The binder covers a patch of a DUF3726 domain-containing protein from Hyphomicrobiales where a tryptophan sits at the start of a helix, with basic side chains to one side and acidic ones to the other.

Target sequence: MIELSLNEVETLSAKAARGAGFSWGLAEDIGRAARRIAVEDDDWGVAMLSLAENAQSLDPPDPARAARWRKGEPDRPAERPLCPIRTAALLLDDPLPASALPLTIINVGLPMWLDAMLRRSAMRVARPVGSAAHADVVVEHRADIDQSATGRRGAIDERTLAALNSFAARTYVPESERSRVRGAGGGRVDDE

The starting design is a helical minibinder of 63 residues: SREPFKRILRARNSAEEFRGLSIEEIEALLAFVRETGSPLEDELQAELREGLREVEAEEAARR

This is the structural model for those sequences.
Amino acid sequence: MIELSLNEVETLSAKAARGAGFSWGLAEDIGRAARRIAVEDDDWGVAMLSLAENAQSLDPPDPARAARWRKGEPDRPAERPLCPIRTAALLLDDPLPASALPLTIINVGLPMWLDAMLRRSAMRVARPVGSAAHADVVVEHRADIDQSATGRRGAIDERTLAALNSFAARTYVPESERSRVRGAGGGRVDDE
Amino acid sequence: SREPFKRILRARNSAEEFRGLSIEEIEALLAFVRETGSPLEDELQAELREGLREVEAEEAARR
């Protein structure tokens, strides 16, 4: 096991999220959420690796689905699991009216991430998670925002750390940018 | 408020996607990134500067 500071957890996770294809702002949000998970859960690194590996298999909520939520109508799931990150970002950017809560959202992928992303907002995940991979979740109004902080460090095993570093390495030299700049024979940095 | 800059950064991944912004908007984003101290700051600044160069080249080509 290797110990990281919470700042190192946040930075590594944000960079891995970029390497997995998340946008700049979502990657920063993911870094902060990973820091919050690490305070409470020794498996934050496994959670981050699962998110990075599944980034392209999780769908954002479509506009019609989001419109139903705002009207207080029952959710209508798609066939593939819903992306917890893009769903959280939508809810943070355009919060649901009080009349639409509590809301059950069906088939949320990696649902712990939805809760972690909403931690500092007026919304929380109330329903117990059924599966780590995907579950139906209940989003409800958060009456009190917990501001407790801990000095806990993020422990991570070497294999998980190496996998996250592999994702993070993609943010240093994007493939399309490398191709344009070095198309005539440029080399990669040799990373062992 | 800084919320509009955050929404822009959530929506965009690359220099090509920043092309829809004005020169002034990209310069404001560069200032925003320097002020907030993102863990992705260096990479993001590089991408924003590349987008700025592309917008400037497009404006020069239209003249």
């Amino acid at each position: 096991m290797i110990e990281l500071s919470l700042n190192e957890v946040e930075t590594l996770s944000a960079k891995a999220a970029r390497g997995a294809g998340f946008s700049w702002g979502l990657a920063e949000d993911i870094g902060r959420a990973a820091r919050r998970i690490a305070v409470e859960d020794d498996d934050w690194g496994v959670a981050m690796l699962s998110l990075a590996e599944n980034a392209q298999s999780l769908d954002p909520p479509d506009p019609a689905r989001a419109a139903r939520w705002r009207k207080g109508e029952p959710d209508r799931p798609a066939e593939r699991p819903l992306c917890p990150i893009r769903t959280a970002a939508l809810l943070l950017d355009d919060p649901l009216p009080a009349s639409a809560l509590p809301l059950t959202i069906i088939n949320v992928g990696l649902p712990m991430w939805l809760d972690a992303m909403l931690r500092r907002s007026a919304m929380r995940v109330a329903r117990p998670v059924g599966s780590a991979a995907h579950a139906d979740v209940v989003v409800e109004h958060r009456a009190d925002i917990d501001q407790s902080a801990t000095g806990r460090r993020g422990a991570i095993d070497e294999r998980t750390l190496a996998a996250l570093n592999s994702f993070a390495a993609r943010t240093y030299v994007p493939e399309s940018e490398r191709s344009r700049v070095r198309g005539a024979g440029g080399g990669r940095v040799d990373d062992e | 408020s800084r919320e509009p800059f955050k929404r822009i950064l959530r929506a965009r991944n690359s220099a090509e996607e920043f092309r829809g912004l004005s020169i002034e908007e990209i310069e404001a984003l560069l200032a925003f990134v320097r002020e907030t101290g993102s863990p992705l700051e260096d990479e993001l600044q590089a991408e924003l500067r590349e987008g700025l160069r592309e917008v400037e080249a497009e404006e020069a080509a239209r003249r």

All structures and binding outcomes here are computed predictions, and none has been measured.

## Trial 1: E43P

Binder E43, in helix 4, forms a salt bridge with target K15 and rests against target W24. What happens when proline takes its place?

The design ranks better, and E43P is kept. The salt bridge is gone, but the proline meets target W24, T171 and Y172. A compact nonpolar ring probably suits these aromatic neighbors better than a carboxylate does.

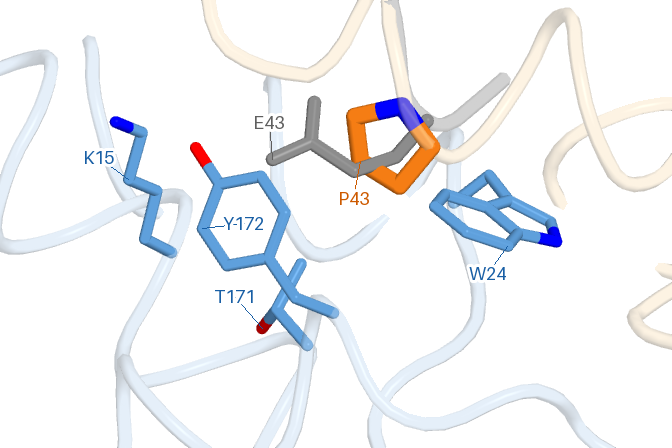
E43P, with the old side chain in gray, the new one in orange, and target K15, W24, T171 and Y172 in blue. Dashes in these pictures mark polar contacts in a single prediction; the discussion ignores those that don't recur across predictions.

## Trial 2: K6M and R10Q

In binder helix 1, K6 lies near the like-charged target R32. Binder R10 lies against target G25 and L26, makes a backbone hydrogen bond to S23, and forms salt bridges with D29 and D93. How does neutralizing both fare?

Predicted binding is far weaker, so neither edit stays. The methionine contacts target G25 and E28, while the glutamine trades both salt bridges for a hydrogen bond to D29. Lost charge pairing is a likely cause, though the edits are not tested separately.

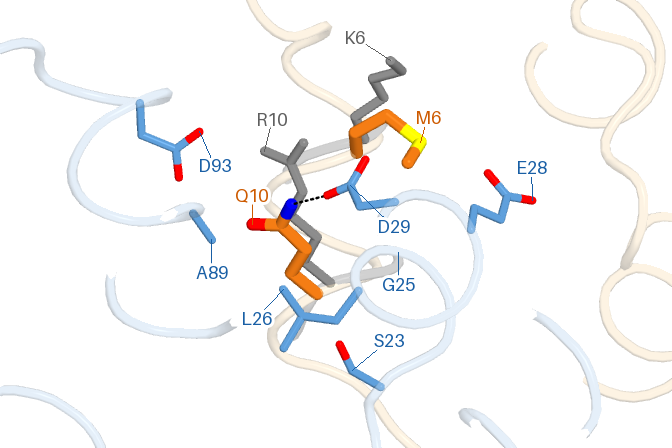
R10Q and K6M, with target G25, L26, E28, D29 and D93.

## Trial 3: P39F

Binder loop residue P39 sits against target T11 and A14. How does phenylalanine compare?

It ranks far worse, and proline stays. The ring also reaches target E10 and E28, but binder N13 loses a hydrogen bond to target R18, and binder L40 loses its contact with that arginine. The bulkier, less constrained residue may unsettle the loop.

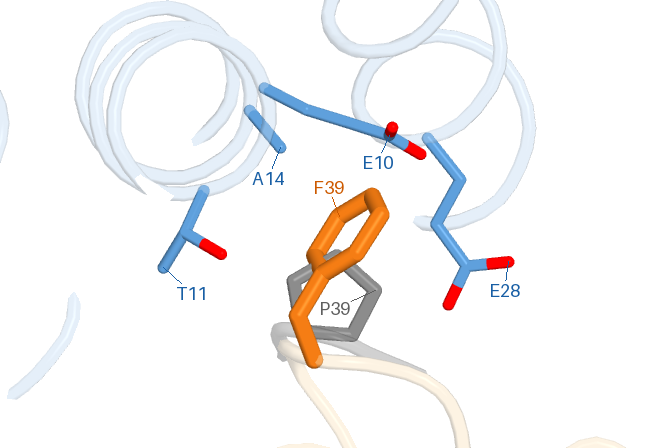
P39F, with target E10, T11, A14 and E28.

## Trial 4: E47Y

Binder E47, in helix 4, touches target W24 and E175. What does tyrosine do here?

The edit is computed to be very unfavorable and is dropped. Tyrosine retains only the W24 contact, binder N13 loses its backbone hydrogen bond to target W24, and binder L40 leaves target R18. The ring may crowd the arrangement around the tryptophan.

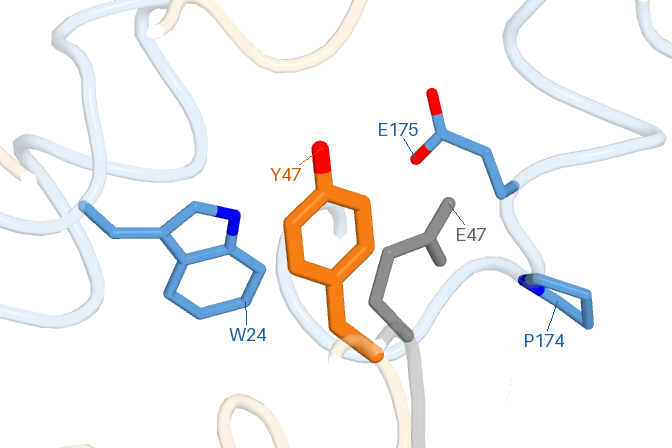
E47Y, with target W24, P174 and E175.

## Trial 5: E3R and L9I

In binder helix 1, E3 is near the like-charged target D93, and L9 makes backbone hydrogen bonds with target W24 and G25. What follows from a charge reversal plus a leucine isomer?

The pair is predicted to impair binding and is set aside. The arginine only grazes target L92, forming no salt bridge. The isoleucine keeps the backbone bonds and leans on target G25. These contacts do not explain the decline.

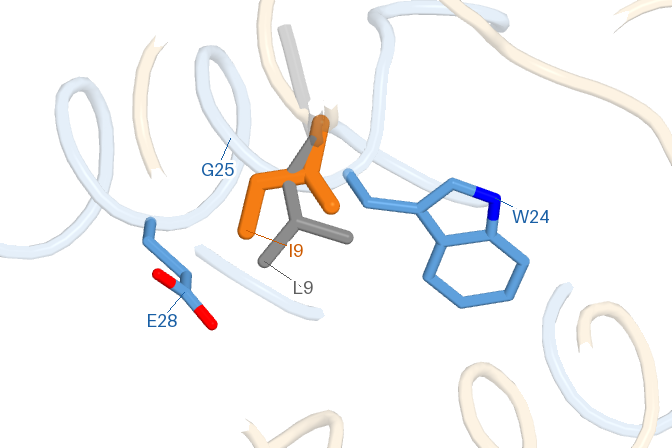
L9I, with target W24, G25 and E28.

## Trial 6: L9V and L44T

Binder L9 bonds to the backbone of target W24 and G25, while binder L44, in helix 4, presses against that tryptophan. What if both side chains shrink?

The variant ranks far worse, and both leucines stay. The binder can no longer be placed reliably on the target. Valine and threonine both favor helices less than leucine and offer less nonpolar surface, so either edit could be responsible.

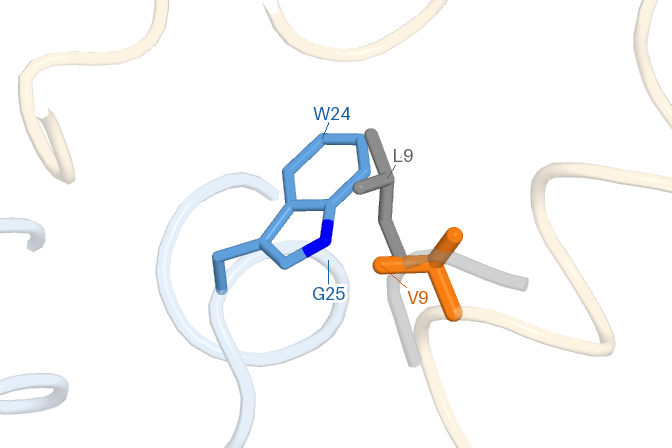
L9V, with target W24 and G25.

## Trial 7: R10K and F18Y

Binder R10 pairs with target D29 and D93, and binder F18, in helix 2, brushes target W24. How do two conservative edits fare?

Predicted binding is much weaker, and both are discarded. The binder shifts, the lysine pairs only with D93, and the tyrosine makes no lasting contact. Arginine's broad charged group may be needed to span both aspartates, although F18Y could also contribute.

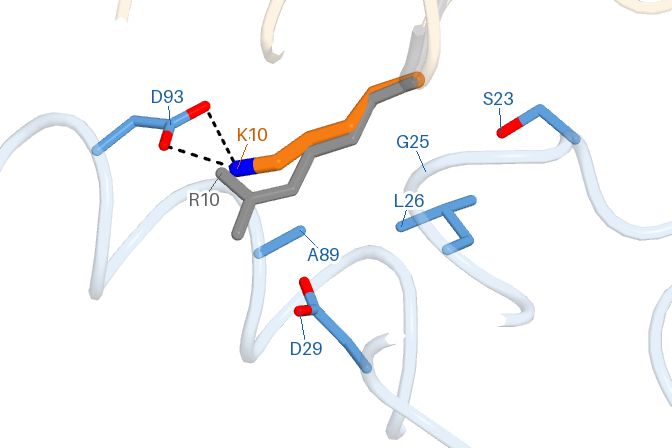
R10K, with target S23, G25, L26, D29 and D93.

## Trial 8: N13S, G20T and D42E

Binder loop residue N13 hydrogen-bonds to target R18, touches R18 and S23, and makes a backbone hydrogen bond to W24. Binder G20 (helix 2) and D42 (helix 4) have no consistent target contact. What do these edits do together?

They are predicted to improve binding, and all three carry forward. Serine keeps both hydrogen bonds, and neighboring binder R12 gains a backbone bond with target W24. The other two new residues make no lasting contact. A smaller side chain may let the loop settle closer, but no edit is isolated.

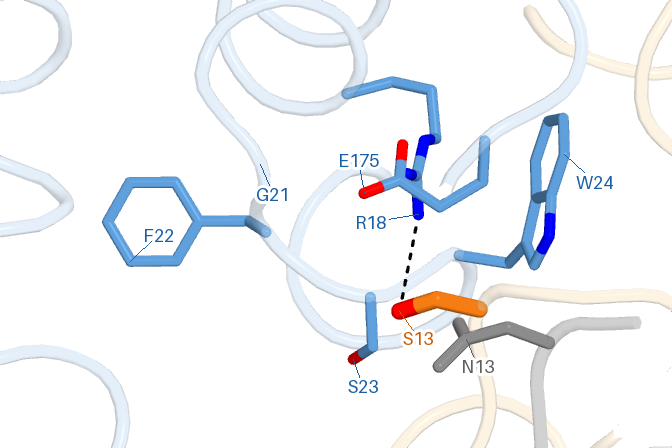
N13S, with target R18, S23 and W24.

## Trial 9: R19A and E50L

Neither binder R19, in helix 2, nor binder E50, in helix 4, regularly touches the target. Does making them nonpolar matter?

The pair is computed to be favorable and joins the best design so far. The alanine stays off the interface, while the leucine reaches target E175. Replacing an acid near that glutamate with nonpolar packing plausibly helps, though R19A may share the credit.

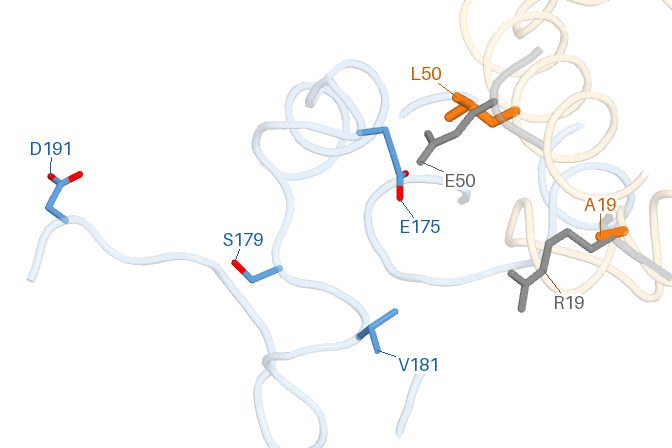
E50L and R19A, with target E175, S179, V181 and D191.

## Trial 10: L40F

Binder loop residue L40 nestles among target A14, K15, R18, W24 and A27. How does a larger hydrophobic residue fare?

It ranks worse, so leucine stays. Phenylalanine keeps those neighbors and adds target E28, but binder P39 leaves target T11 and A14, and binder R12 loses its backbone bond with target W24. The site seems to take the ring only at the cost of surrounding contacts.

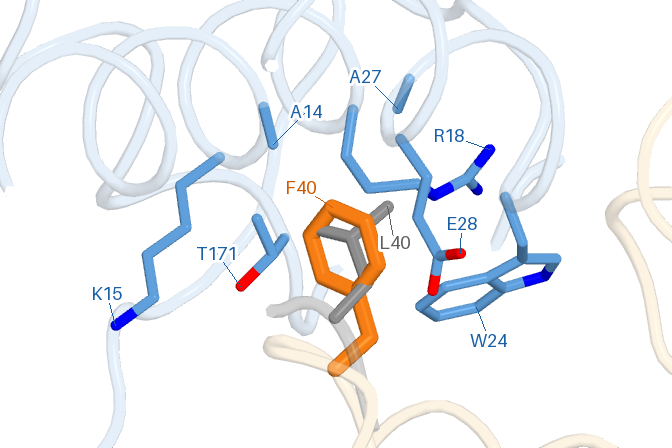
L40F, with target A14, K15, R18, W24, A27 and E28.

## Trial 11: A15F and E42Y

Binder A15, in helix 2, has no regular target partner, and binder E42 just grazes target Y172. What do aromatic rings bring?

Predicted binding is essentially unchanged, and the edits are not kept. A few contacts rearrange elsewhere, but neither ring engages the target steadily, which probably explains the tie.

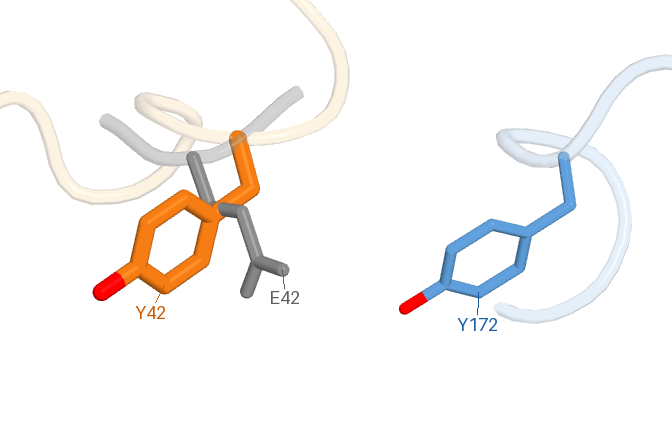
E42Y, with target Y172.

## Trial 12: E25Q

Binder E25, in helix 3, lies away from the target. What is the effect of removing its charge?

The variant ranks about the same and is not adopted. Glutamine also finds no partner, suggesting that this charge matters little. Binder L40 loses touch with target A27 at no apparent cost.

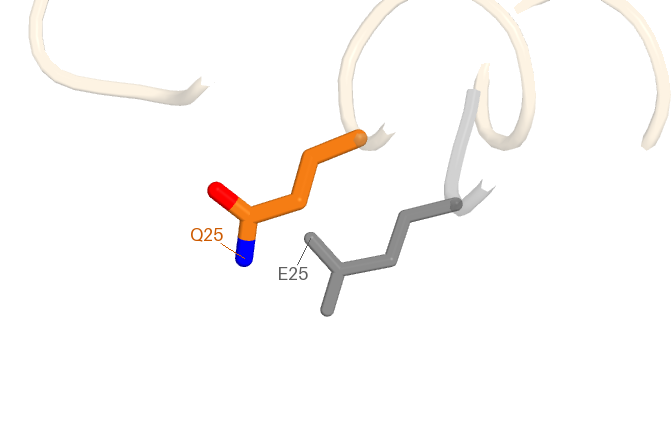
E25Q, with no target residue near enough to draw.

## Trial 13: F18W and L40Y

Binder F18 now rests on target W24, and binder L40 sits among target A14, K15, R18, W24 and A27. What happens when both grow?

The pair is predicted to impair binding severely and is dropped. No dependable bound arrangement emerges. Crowding around target W24 would fit the L40F result, though the two edits cannot be separated.

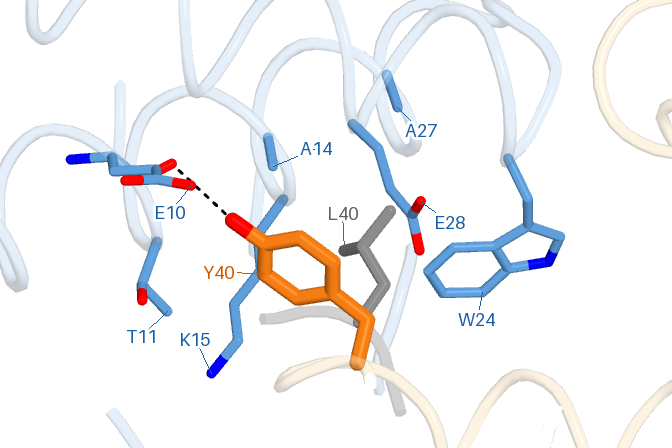
L40Y, with target A14, K15, W24, A27 and E28.

## Trial 14: E16K

Binder E16, in helix 2, pairs with target R180 in the starting design but has no stable contact in the best design so far. Does reversing its charge matter?

The edit is computed to be neutral, and glutamate stays. Lysine has no stable contact either, so the early salt bridge appears dispensable.

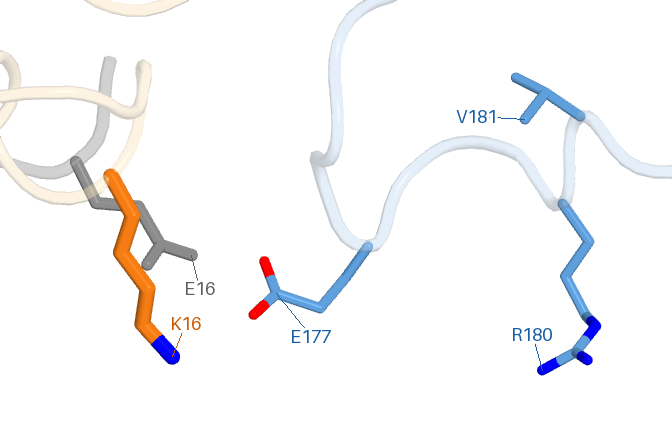
E16K, with target E177, R180 and V181.

## Trial 15: R10Y, S38G and P43L

Binder R10 bridges target D29 and D93, binder loop residue S38 hydrogen-bonds to target E28, and binder P43 meets target W24, T171 and Y172. How does replacing all three turn out?

Predicted binding is far weaker, and none is kept. The binder shifts: tyrosine lies on target G25, L26 and D29 without salt bridges, glycine loses the E28 bond, and leucine only skims T171. Binder R12 also loses its backbone bond with target W24. Any of these losses could contribute.

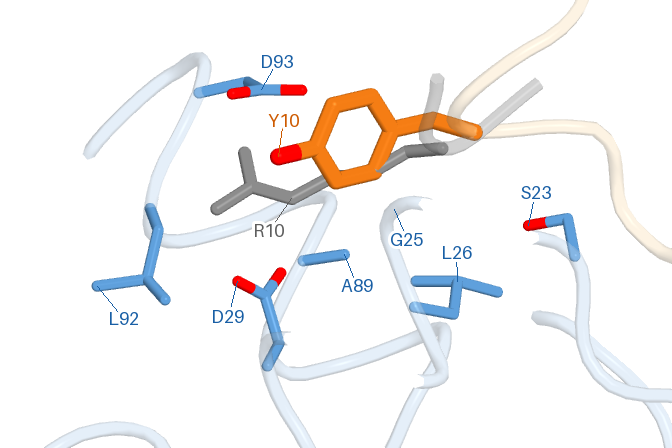
R10Y, with target G25, L26, D29 and D93.

## Trial 16: P4E, A11Q and E56R

Binder P4 (helix 1) and E56 (helix 4) make no lasting target contact, while binder A11 (helix 1) brushes target S23. What do longer polar side chains change?

The variant ranks about level with the best design so far, which is retained. The glutamine still only brushes S23, and the other two remain unengaged, so these positions seem peripheral. Binder E3 no longer lies near target D93, without evident benefit.

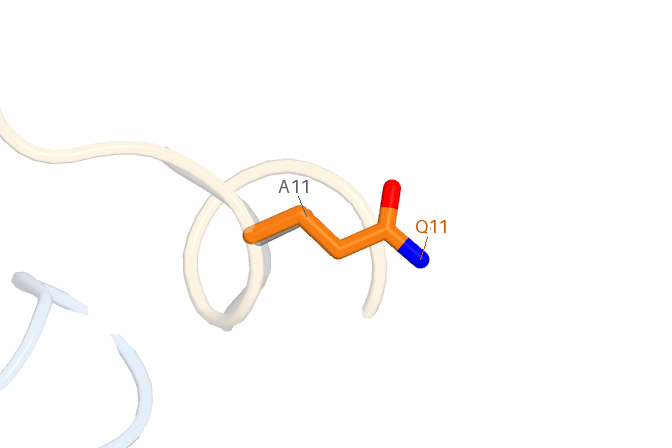
A11Q, with no target residue near enough to draw.

## The final design

The best design overall comes from trial 9: SREPFKRILRARSSAEEFATLSIEEIEALLAFVRETGSPLEEPLQAELRLGLREVEAEEAARR

It carries N13S, R19A, G20T, D42E, E43P and E50L. It ranks far better than the start, and its interface is predicted with confidence.

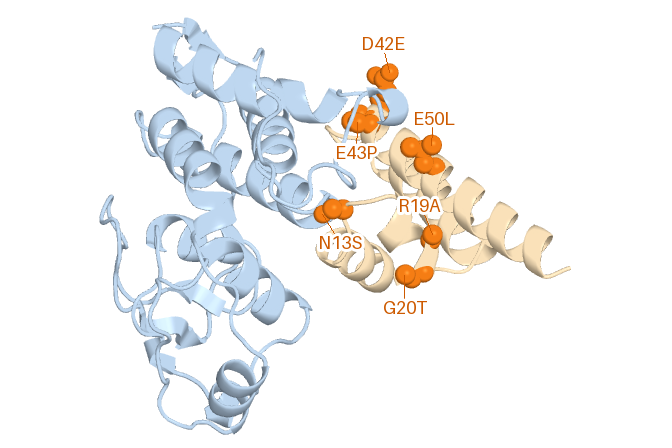
The final complex, with the target in pale blue, the binder in pale orange and the side chains that differ from the start as orange spheres.

The predictions favor a binder that surrounds target W24 closely, using binder F18, L40, P43, L44 and E47. Leucine is preferred to aromatic rings at position 40, and proline to glutamate at 43. In the adjoining loop, binder P39 covers target T11 and A14, and binder S38 offers a hydrogen bond to target E28.

They also favor arginine at binder position 10, spanning target D29 and D93. Every variant lacking it ranks far worse, although each carries other edits. Backbone bonds from binder L9, R12 and S13 hold target G25 and W24. A small polar side chain at 13 and a leucine at 50 both belong to favorable combinations.

The predictions argue against aromatic replacements at binder positions 39, 40 and 47 and, less certainly, against larger rings at 18 or beta-branched residues at 9 and 44. Binder positions 4, 11, 15, 16, 25, 42 and 56 appear to tolerate change.